User: The target is phosphinothricin acetyltransferase from Alkalihalobacillus: MMYNIRQMIRSDWNEVKEIYRLGIETGNATFEKEVPSYESFVSNAVLECTLVATDEAGIQGWCKLNKSSNRYVYRGLGEVSTYVHPREKGKGLGDLLVHTLTQTSEENGFWTLSAGIFPENVASIKLHSKHGFEEVGVRKRVGQMQNGQWRDVILFERRSGRVGV

The starting binder is an antibody Fv: VH: EVQLVQSGAEVKKPGSSVKVSCKASGGKKVALTISWVRQAPGQGLEWMGAINIDFEVTNYAQKFQGRVTITADESTSTAYMELSSLRSEDTAVYYCARRMGLTYALAYWGQGTLVTVSS VL: NFMLTQPHSVSESPGKTVTISCTRSSGSIDDSAVQWYQQRPGSAPTTVIYENNKRPSGVPDRFSGSIDSSSNSASLTISGLKTEDEADYYCQSYDNSLNTFVFGGGTKLTVL

Modelled complex:
Amino acid sequence: MMYNIRQMIRSDWNEVKEIYRLGIETGNATFEKEVPSYESFVSNAVLECTLVATDEAGIQGWCKLNKSSNRYVYRGLGEVSTYVHPREKGKGLGDLLVHTLTQTSEENGFWTLSAGIFPENVASIKLHSKHGFEEVGVRKRVGQMQNGQWRDVILFERRSGRVGV
Amino acid sequence: EVQLVQSGAEVKKPGSSVKVSCKASGGKKVALTISWVRQAPGQGLEWMGAINIDFEVTNYAQKFQGRVTITADESTSTAYMELSSLRSEDTAVYYCARRMGLTYALAYWGQGTLVTVSS
Amino acid sequence: NFMLTQPHSVSESPGKTVTISCTRSSGSIDDSAVQWYQQRPGSAPTTVIYENNKRPSGVPDRFSGSIDSSSNSASLTISGLKTEDEADYYCQSYDNSLNTFVFGGGTKLTVL
């Protein structure tokens, strides 16, 4: 299994968008009901920490760091999103993406990463816990799905031992 | 290490357009953002807009909306600034500049391109 | 959308200390980092202070930057003035709501 991780470029968007759409269809990855526009996708992104995983067949996964706040004091905080094409599940791609994003974030001065994960998304919980994210708490019924269902979100954080120490 | 090299000086007539290039080299090529800043004779620095070359994300200062077009060629790490409907007031040195890391410091500047608009 | 206001000119004798102010018109000076640039005639600007108070490599420690939240301003302080410090100085900040760079009007420093 050979994946290459590189930064995203504009021409990757159609493949990234499709993987995002498939994640939305699971109902357990995000509150979003439809894929955002490219402009919306990049508007709050840390572009240096927006990565794609490729193999011979194309893009198979992506990850993104979003700015958590416009306030200068929180410039080292970022929110992680990680998406793997369903056909590539169980092949270690999620681990490679989270690992690479964590390293890249530290190289770019980020000292804390966060992830909001649905309790039902057991795979994502295991993935992030494996990579040093720790549960901070549960935000009970913090969001409502498009079908009216209220969802809890578990807040996870990873504090770098190398940046901001 | 990081270098920004701009195209040469230009003399233009009112009503025409100018396109200035800025080629980036050295340093990390990841998420390269190029800003354009102009300076009229005896005046201060005026930010015009920026582009991230890899993502093709642009932002423009409101003053230049509709007259400036900033584009990029990812394969050559080159940004372009085109200013249309030129007037004598557009006579200025046009700089490209690049951020230092993720800071909002414009730490790397091109040599400047003098654009003179006269009849 | 905010403006940054600087004095048009300042002057001081060699060996003395000068302070150049940069006042933000709306919102808080703390909302984004402030940078300072030096520009000599015929040359591109160079960064002398970034992220409020940090110096790039090669900038002497007699250049310092500070923020005063109560006056909503930033300051560039140059101690031990040298004739080579005679230049134009610009402050700059970032408008996070518009995603734009904002420059101050510039200050001409004369070293008499």
């Amino acid at each position: 299994m050979m994946y290459n991780i590189r930064q995203m470029i504009r021409s990757d968007w159609n493949e990234v968008k499709e993987i995002y759409r498939l994640g939305i269809e699971t109902g357990n990855a995000t509150f979003e009901k439809e894929v955002p526009s490219y402009e919306s996708f990049v508007s709050n992104a840390v572009l240096e920490c927006t990565l794609v995983a490729t193999d011979e067949a194309g893009i198979q996964g992506w990850c993104k760091l979003n700015k958590s706040s416009n306030r200068y004091v929180y410039r080292g905080l970022g929110e992680v999103s990680t998406y793997v094409h369903p056909r590539e599940k169980g092949k270690g791609l999620g681990d490679l993406l989270v690992h690479t994003l964590t390293q890249t974030s530290e190289e770019n001065g980020f000292w804390t990463l966060s992830a909001g994960i649905f309790p039902e998304n057991v795979a994502s919980i295991k993935l992030h816990s494996k990579h040093g994210f720790e549960e901070v708490g549960v935000r009970k019924r913090v969001g409502q799905m498009q079908n009216g269902q209220w969802r809890d979100v578990i807040l996870f954080e990873r504090r770098s031992g190398r940046v901001g120490v | 290490e990081v270098q920004l090299v701009q195209s040469g000086a230009e003399v233009k007539k009112p009503g025409s357009s100018v396109k200035v290039s800025c080629k980036a080299s050295g340093g990390k090529k990841v998420a390269l953002t190029i800003s354009w800043v102009r300076q009229a004779p005896g005046q201060g620095l005026e930010w015009m807009g920026a582009i991230n070359i890899d993502f093709e994300v642009t932002n423009y200062a409101q003053k230049f909306q509709g007259r400036v077009t900033i584009t990029a060629d990812e394969s050559t790490s080159t940004a372009y600034m085109e200013l249309s409907s030129l007037r004598s007031e557009d006579t200025a040195v046009y700089y490209c500049a690049r951020r230092m890391g993720l800071t909002y410091a414009l730490a790397y500047w091109g040599q400047g391109t003098l654009v003179t608009v006269s009849s | 959308n905010f403006m940054l206001t600087q004095p048009h000119s300042v002057s001081e004798s060699p060996g003395k200390t000068v302070t150049i102010s940069c006042t933000r018109s709306s919102g808080s000076i703390d909302d984004s980092a402030v940078q300072w640039y030096q520009q000599r005639p015929g040359s591109a600007p160079t960064t002398v202070i970034y992220e409020n108070n940090k110096r790039p490599s090669g900038v002497p420690d007699r250049f310092s930057g500070s923020i005063d939240s109560s006056s909503n301003s930033a300051s560039l302080t140059i101690s031990g003035l040298k004739t080579e410090d005679e230049a134009d100085y610009y402050c700059q900040s970032y408008d996070n709501s518009l995603n734009t760079f904002v420059f101050g009007g510039g200050t001409k420093l004369t070293v008499l």

Where does it sit?

Advisor: The site spans target Q7 to R10, Y38 to T50, K67 to R75, and N108 to F110. VL faces the stretch around Y72, and VH covers the rest. Binder residues carry VH or VL, numbered sequentially along each chain. All structures and binding outcomes here are computed, not measured.

User: Does VH V30H weaken or strengthen the grip?

Advisor: Neither, the predicted grip is essentially unchanged. Valine in CDR-H1 rests against target E48, while histidine meets Q7 instead. The start remains the baseline.

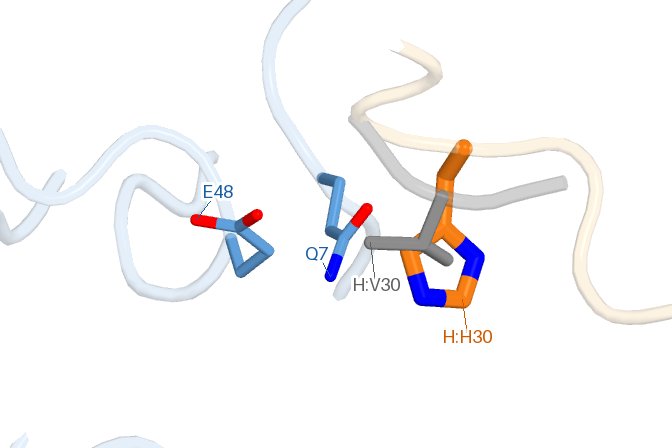
VH V30H near target Q7 and E48, with the old side chain gray, the new orange and target residues blue. Each close-up shows one of several predicted models, with close polar atoms joined by dashes; only those that persist from model to model count as bonds in the text.

User: Does VH D54V/VL A33I make the binder less effective?

Advisor: Yes, far less, by prediction. VH D54 in CDR-H2 touches target I9 and bonds backbone to backbone with R10, while VL A33 in CDR-L1 lies against Y72. The mutant cannot be placed reliably, so its contacts are unknown.

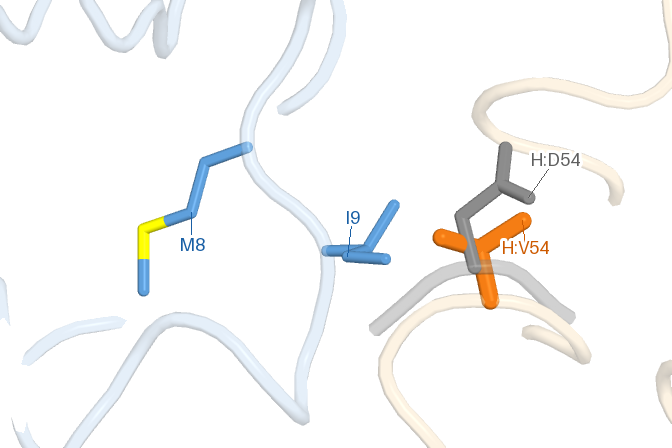
VH D54V beside target M8 and I9.

User: Is VH V30Q/E56Q worse than the baseline?

Advisor: No, it is predicted to be about equivalent. VH Q30 gives up target E48 and only grazes Q7, and VH D54 loses I9. In CDR-H2, VH Q56 still lies against target R10, suggesting that a negative charge is dispensable there.

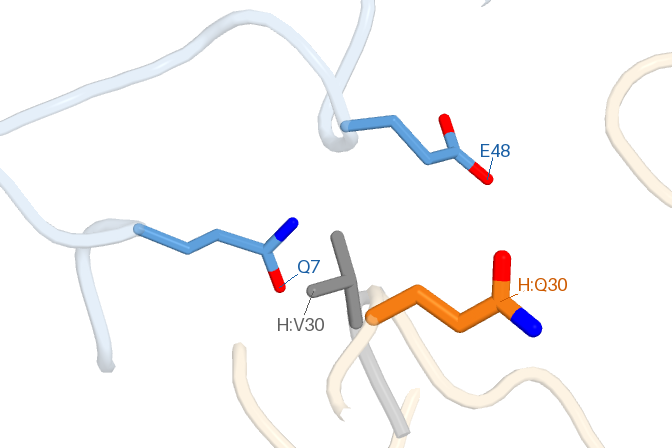
VH V30Q with target Q7 and E48.

User: Does VH V30T/L102Y loosen or tighten the grip?

Advisor: It tightens the predicted grip and becomes the baseline. In CDR-H3, VH Y102 lies against target N108 and G109, where leucine meets E48, N108 and F110. VH T30 leaves E48 and brushes Q7, and VH D54 loses I9. The broad aromatic ring may suit this patch, but neither edit is tested alone.

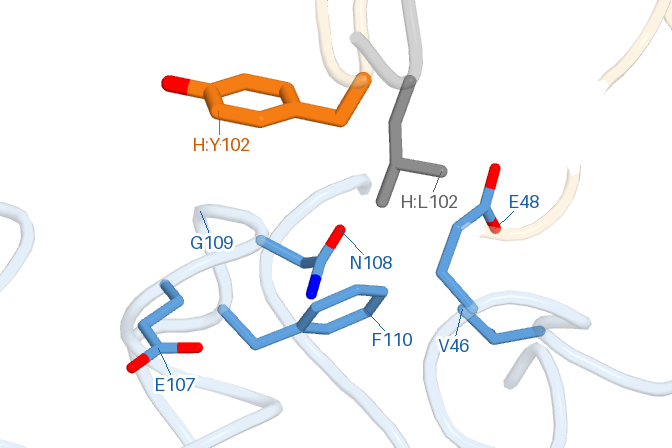
VH L102Y among target E48, N108, G109 and F110.

User: Does VH D54V/VL D31M render it less effective?

Advisor: Yes, predicted binding is weaker. VH V54 keeps the backbone bond to target R10 and adds I9, and VH T30 settles against Q7. In CDR-L1, VL M31 replaces glancing contacts with target N70 and Y72 with a backbone bond to Y72. These gains do not explain the decline.

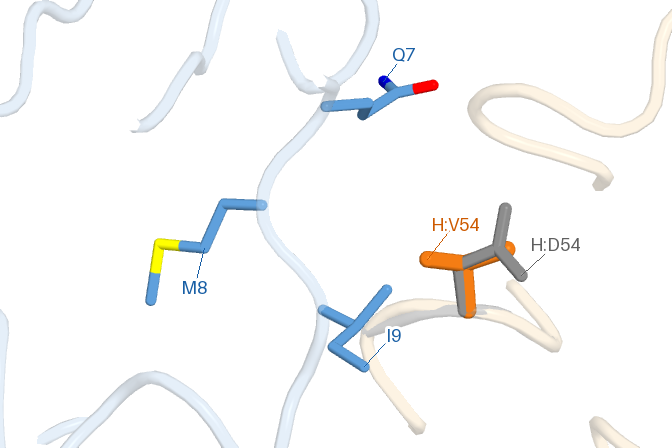
VH D54V alongside target Q7, M8 and I9.

User: Is the VL A33M mutant a worse binder?

Advisor: Yes, it is predicted to be far worse. Alanine sits against target Y72, whereas methionine leaves no trustworthy model of the complex. The mutant with isoleucine here behaves similarly, so there is probably room only for a small side chain.

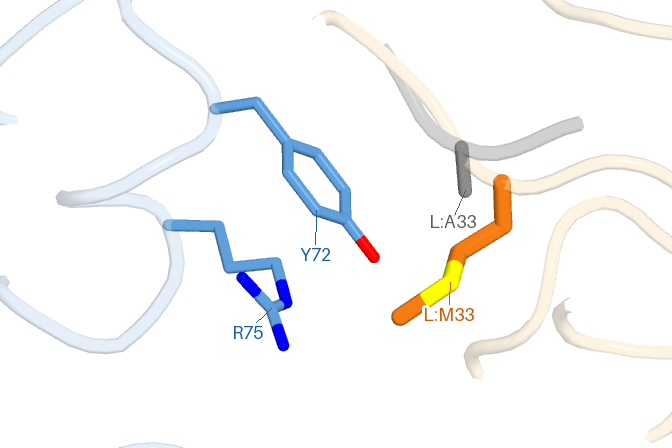
VL A33M near target Y72 and R75.

User: Does VH A31L/VL D31E weaken or strengthen binding?

Advisor: It greatly weakens predicted binding. In CDR-H1, VH L31 touches target Q7, L47 and E48 but lacks alanine's backbone hydrogen bond to Q7. VH F55 also loses Q7, and VH E56 its salt bridge to R10, although VL E31 gains a backbone bond to Y72. Leucine's bulk may shift the neighbouring loop, but the two edits' effects are not separated.

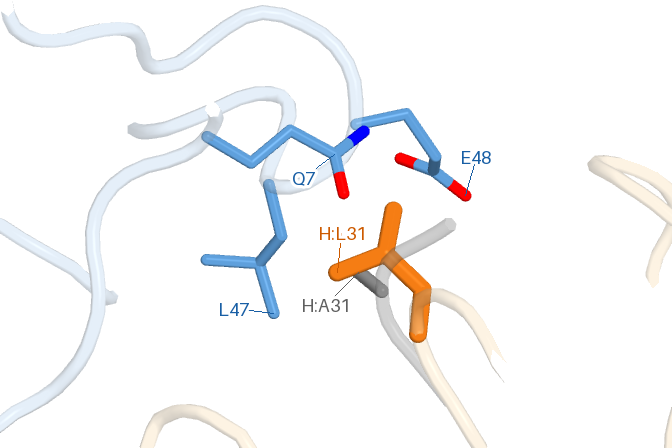
VH A31L with target Q7, L47 and E48.

User: Does VH D54N/VL Y94F make it less effective?

Advisor: No, more effective in the predictions, and both edits carry forward. VH N54 drops a charge while keeping the backbone bond to target R10. Neither ring at VL 94, in CDR-L3, steadily touches the target. VL E51 gains a hydrogen bond to target Y72, so the benefit may be indirect.

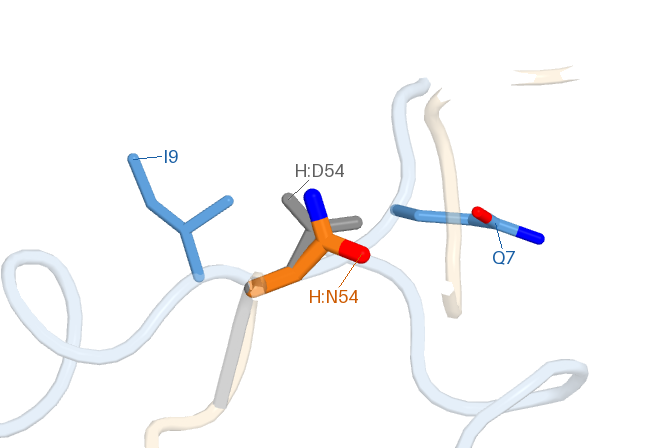
VH D54N beside target Q7 and I9.

User: Is VH Y102N/VL D30G worse than this baseline?

Advisor: Yes, far worse, as modelled. VH N102 hydrogen-bonds to the backbone of target N108 but loses tyrosine's contact with G109. VL 30, in CDR-L1, skims Y72 either way, yet VL D31 and VL E51 both lose hydrogen bonds to it. The missing ring and a more flexible loop could each contribute.

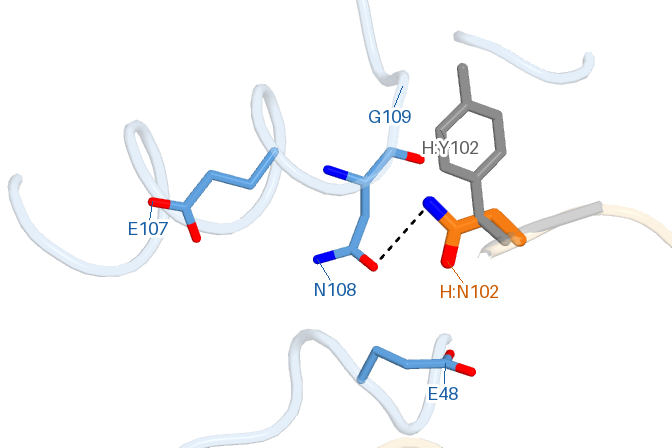
VH Y102N near target E48, N108 and G109.

User: Does VH Y102N/VL S32D weaken or strengthen the grip?

Advisor: It weakens the computed grip. VH N102 again trades target G109 for a bond to the N108 backbone. VL 32, in CDR-L1, still hardly reaches Y72, and VL E51 loses its hydrogen bond there. The shared loss of tyrosine is a plausible cause.

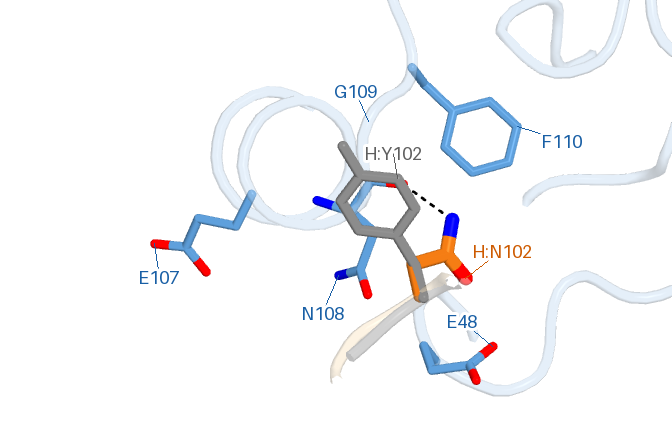
VH Y102N with target N108, G109 and F110.

User: Does VH N54G reduce its effectiveness?

Advisor: No, it is expected to be about equally effective, so asparagine stays. Glycine preserves the bond to target R10, which needs only backbone atoms. VH F55 gains target V42, while VL D31 loses its backbone bond to Y72.

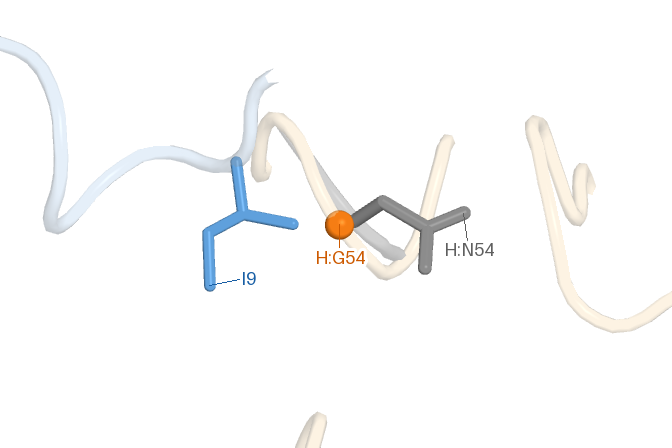
VH N54G next to target I9.

User: Is VL E51R/N99R worse at binding?

Advisor: Yes, the prediction is far worse. In CDR-L2, VL R51 loses glutamate's hydrogen bond to target Y72 and sits near R75. In CDR-L3, VL R99 lies close to target K67, which asparagine only brushes. Both edits bring positive charges together, so repulsion is likely.

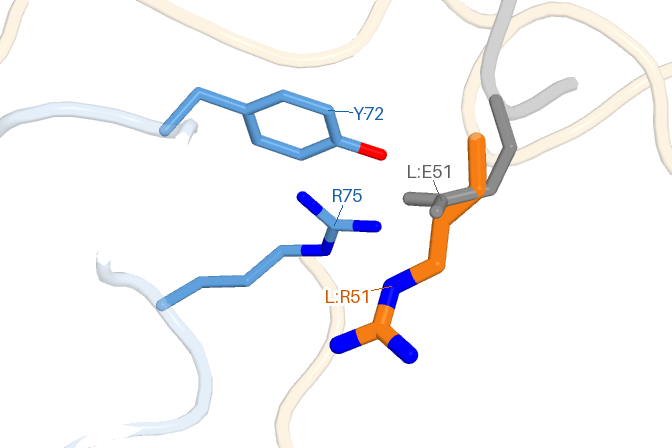
VL E51R with target Y72 and R75.

User: Does VH N54Y/E56S loosen or tighten the hold?

Advisor: It sharply loosens the predicted hold. VH Y54 keeps the backbone bond and adds target I9, and VH A31 gains L47, but the short VH S56 scarcely reaches R10. Either lost packing against R10 or tyrosine's bulk could be responsible.

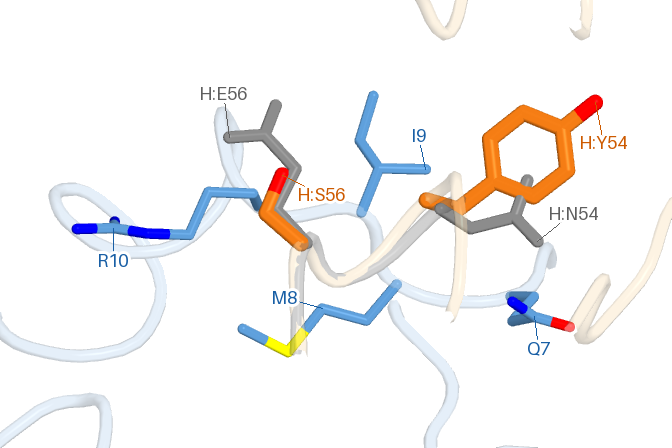
VH N54Y/E56S alongside target Q7, M8, I9 and R10.

User: Does VH R99K render the binder less effective?

Advisor: No, it is predicted to be more effective and becomes the baseline. This CDR-H3 lysine retains arginine's salt bridge to target E48, while VH Y102 leaves G109 and gains V46, E48 and F110. The slimmer cation may let the ring settle onto that largely hydrophobic patch.

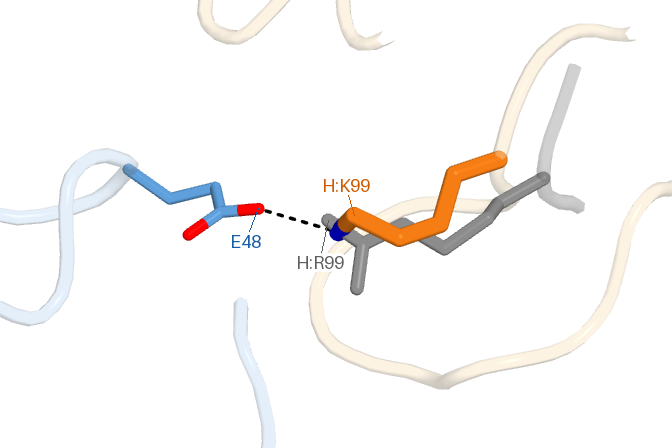
VH R99K beside target E48.

User: Is VH N52D/Y102N worse than that baseline?

Advisor: Yes, its computed binding is worse. VH 52, in CDR-H2, touches target L47 either way, but VH N102 keeps only F110, losing V46 and E48. Reduced packing may cost binding, as may a new charge beside a leucine.

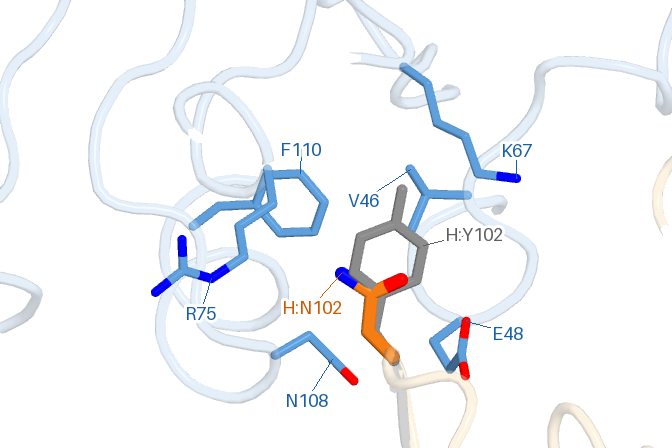
VH Y102N among target V46, E48 and F110.

User: Does VL E51W weaken or strengthen the grip?

Advisor: It weakens the modelled grip. Glutamate rests against target Y72, hydrogen-bonds to it and forms a salt bridge with R75. Tryptophan merely grazes both, so a large ring apparently cannot replace those polar contacts.

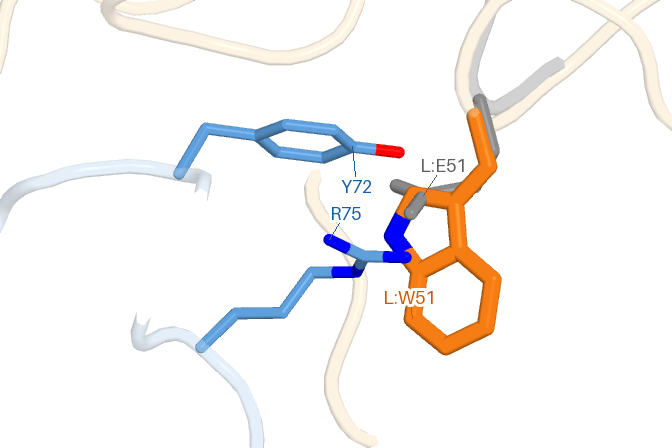
VL E51W near target Y72 and R75.

User: Does VH N54Y/Y102L make it less effective?

Advisor: Yes, much less, by prediction. VH Y54 keeps the bond to target R10 and adds I9, VH L102 keeps tyrosine's partners and adds N108, and VH A31 gains L47. The contacts do not explain the drop, although both mutants containing VH Y54 fare very poorly.

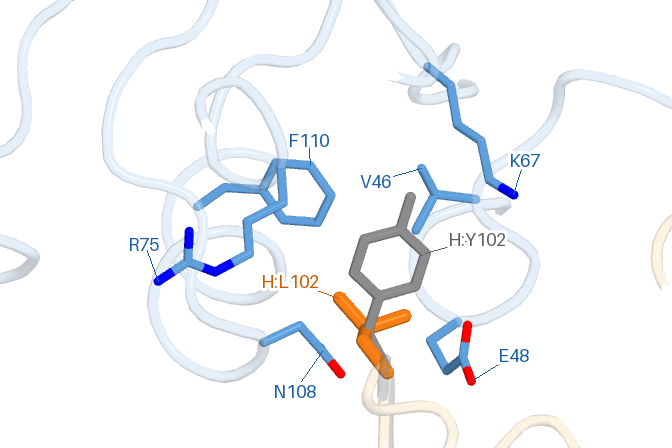
VH Y102L with target V46, E48, N108 and F110.

User: Which design is best overall?

Advisor: The one carrying VH V30T/D54N/R99K/L102Y and VL Y94F, predicted to bind far better than the start: VH: EVQLVQSGAEVKKPGSSVKVSCKASGGKKTALTISWVRQAPGQGLEWMGAININFEVTNYAQKFQGRVTITADESTSTAYMELSSLRSEDTAVYYCARKMGYTYALAYWGQGTLVTVSS VL: NFMLTQPHSVSESPGKTVTISCTRSSGSIDDSAVQWYQQRPGSAPTTVIYENNKRPSGVPDRFSGSIDSSSNSASLTISGLKTEDEADYYCQSFDNSLNTFVFGGGTKLTVL

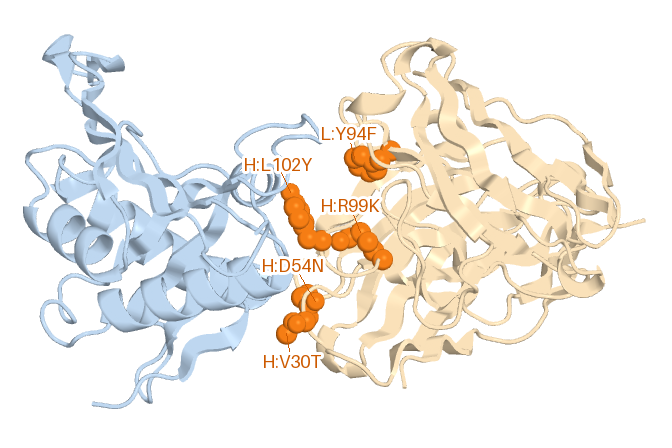
The final complex, with the target pale blue, the binder pale orange and side chains that differ from the start as orange spheres.

User: What does this target want from a binder?

Advisor: In CDR-H3, the predictions favor lysine over arginine at VH 99, paired with target E48. They also lean toward tyrosine at VH 102 against V46, E48 and F110, though that position never changes alone.

VH A31 and VH N54 hold target Q7 and R10 through backbone bonds, and compact side chains seem to suit both. Glutamate or glutamine at VH 56 reaches R10, while VH 30 tolerates variety. VH F55 covers target Q7, M8, L47 and T50, VH V57 meets V42, and VL N96 bonds to N70, but alternatives to these three are untested.

Around target Y72 and R75, the predictions favor a small VL A33 and an acidic VL E51. They argue against bulk at either, against positive charge facing target R75 and K67, and, less certainly, against leucine at VH 31 and valine or tyrosine at VH 54.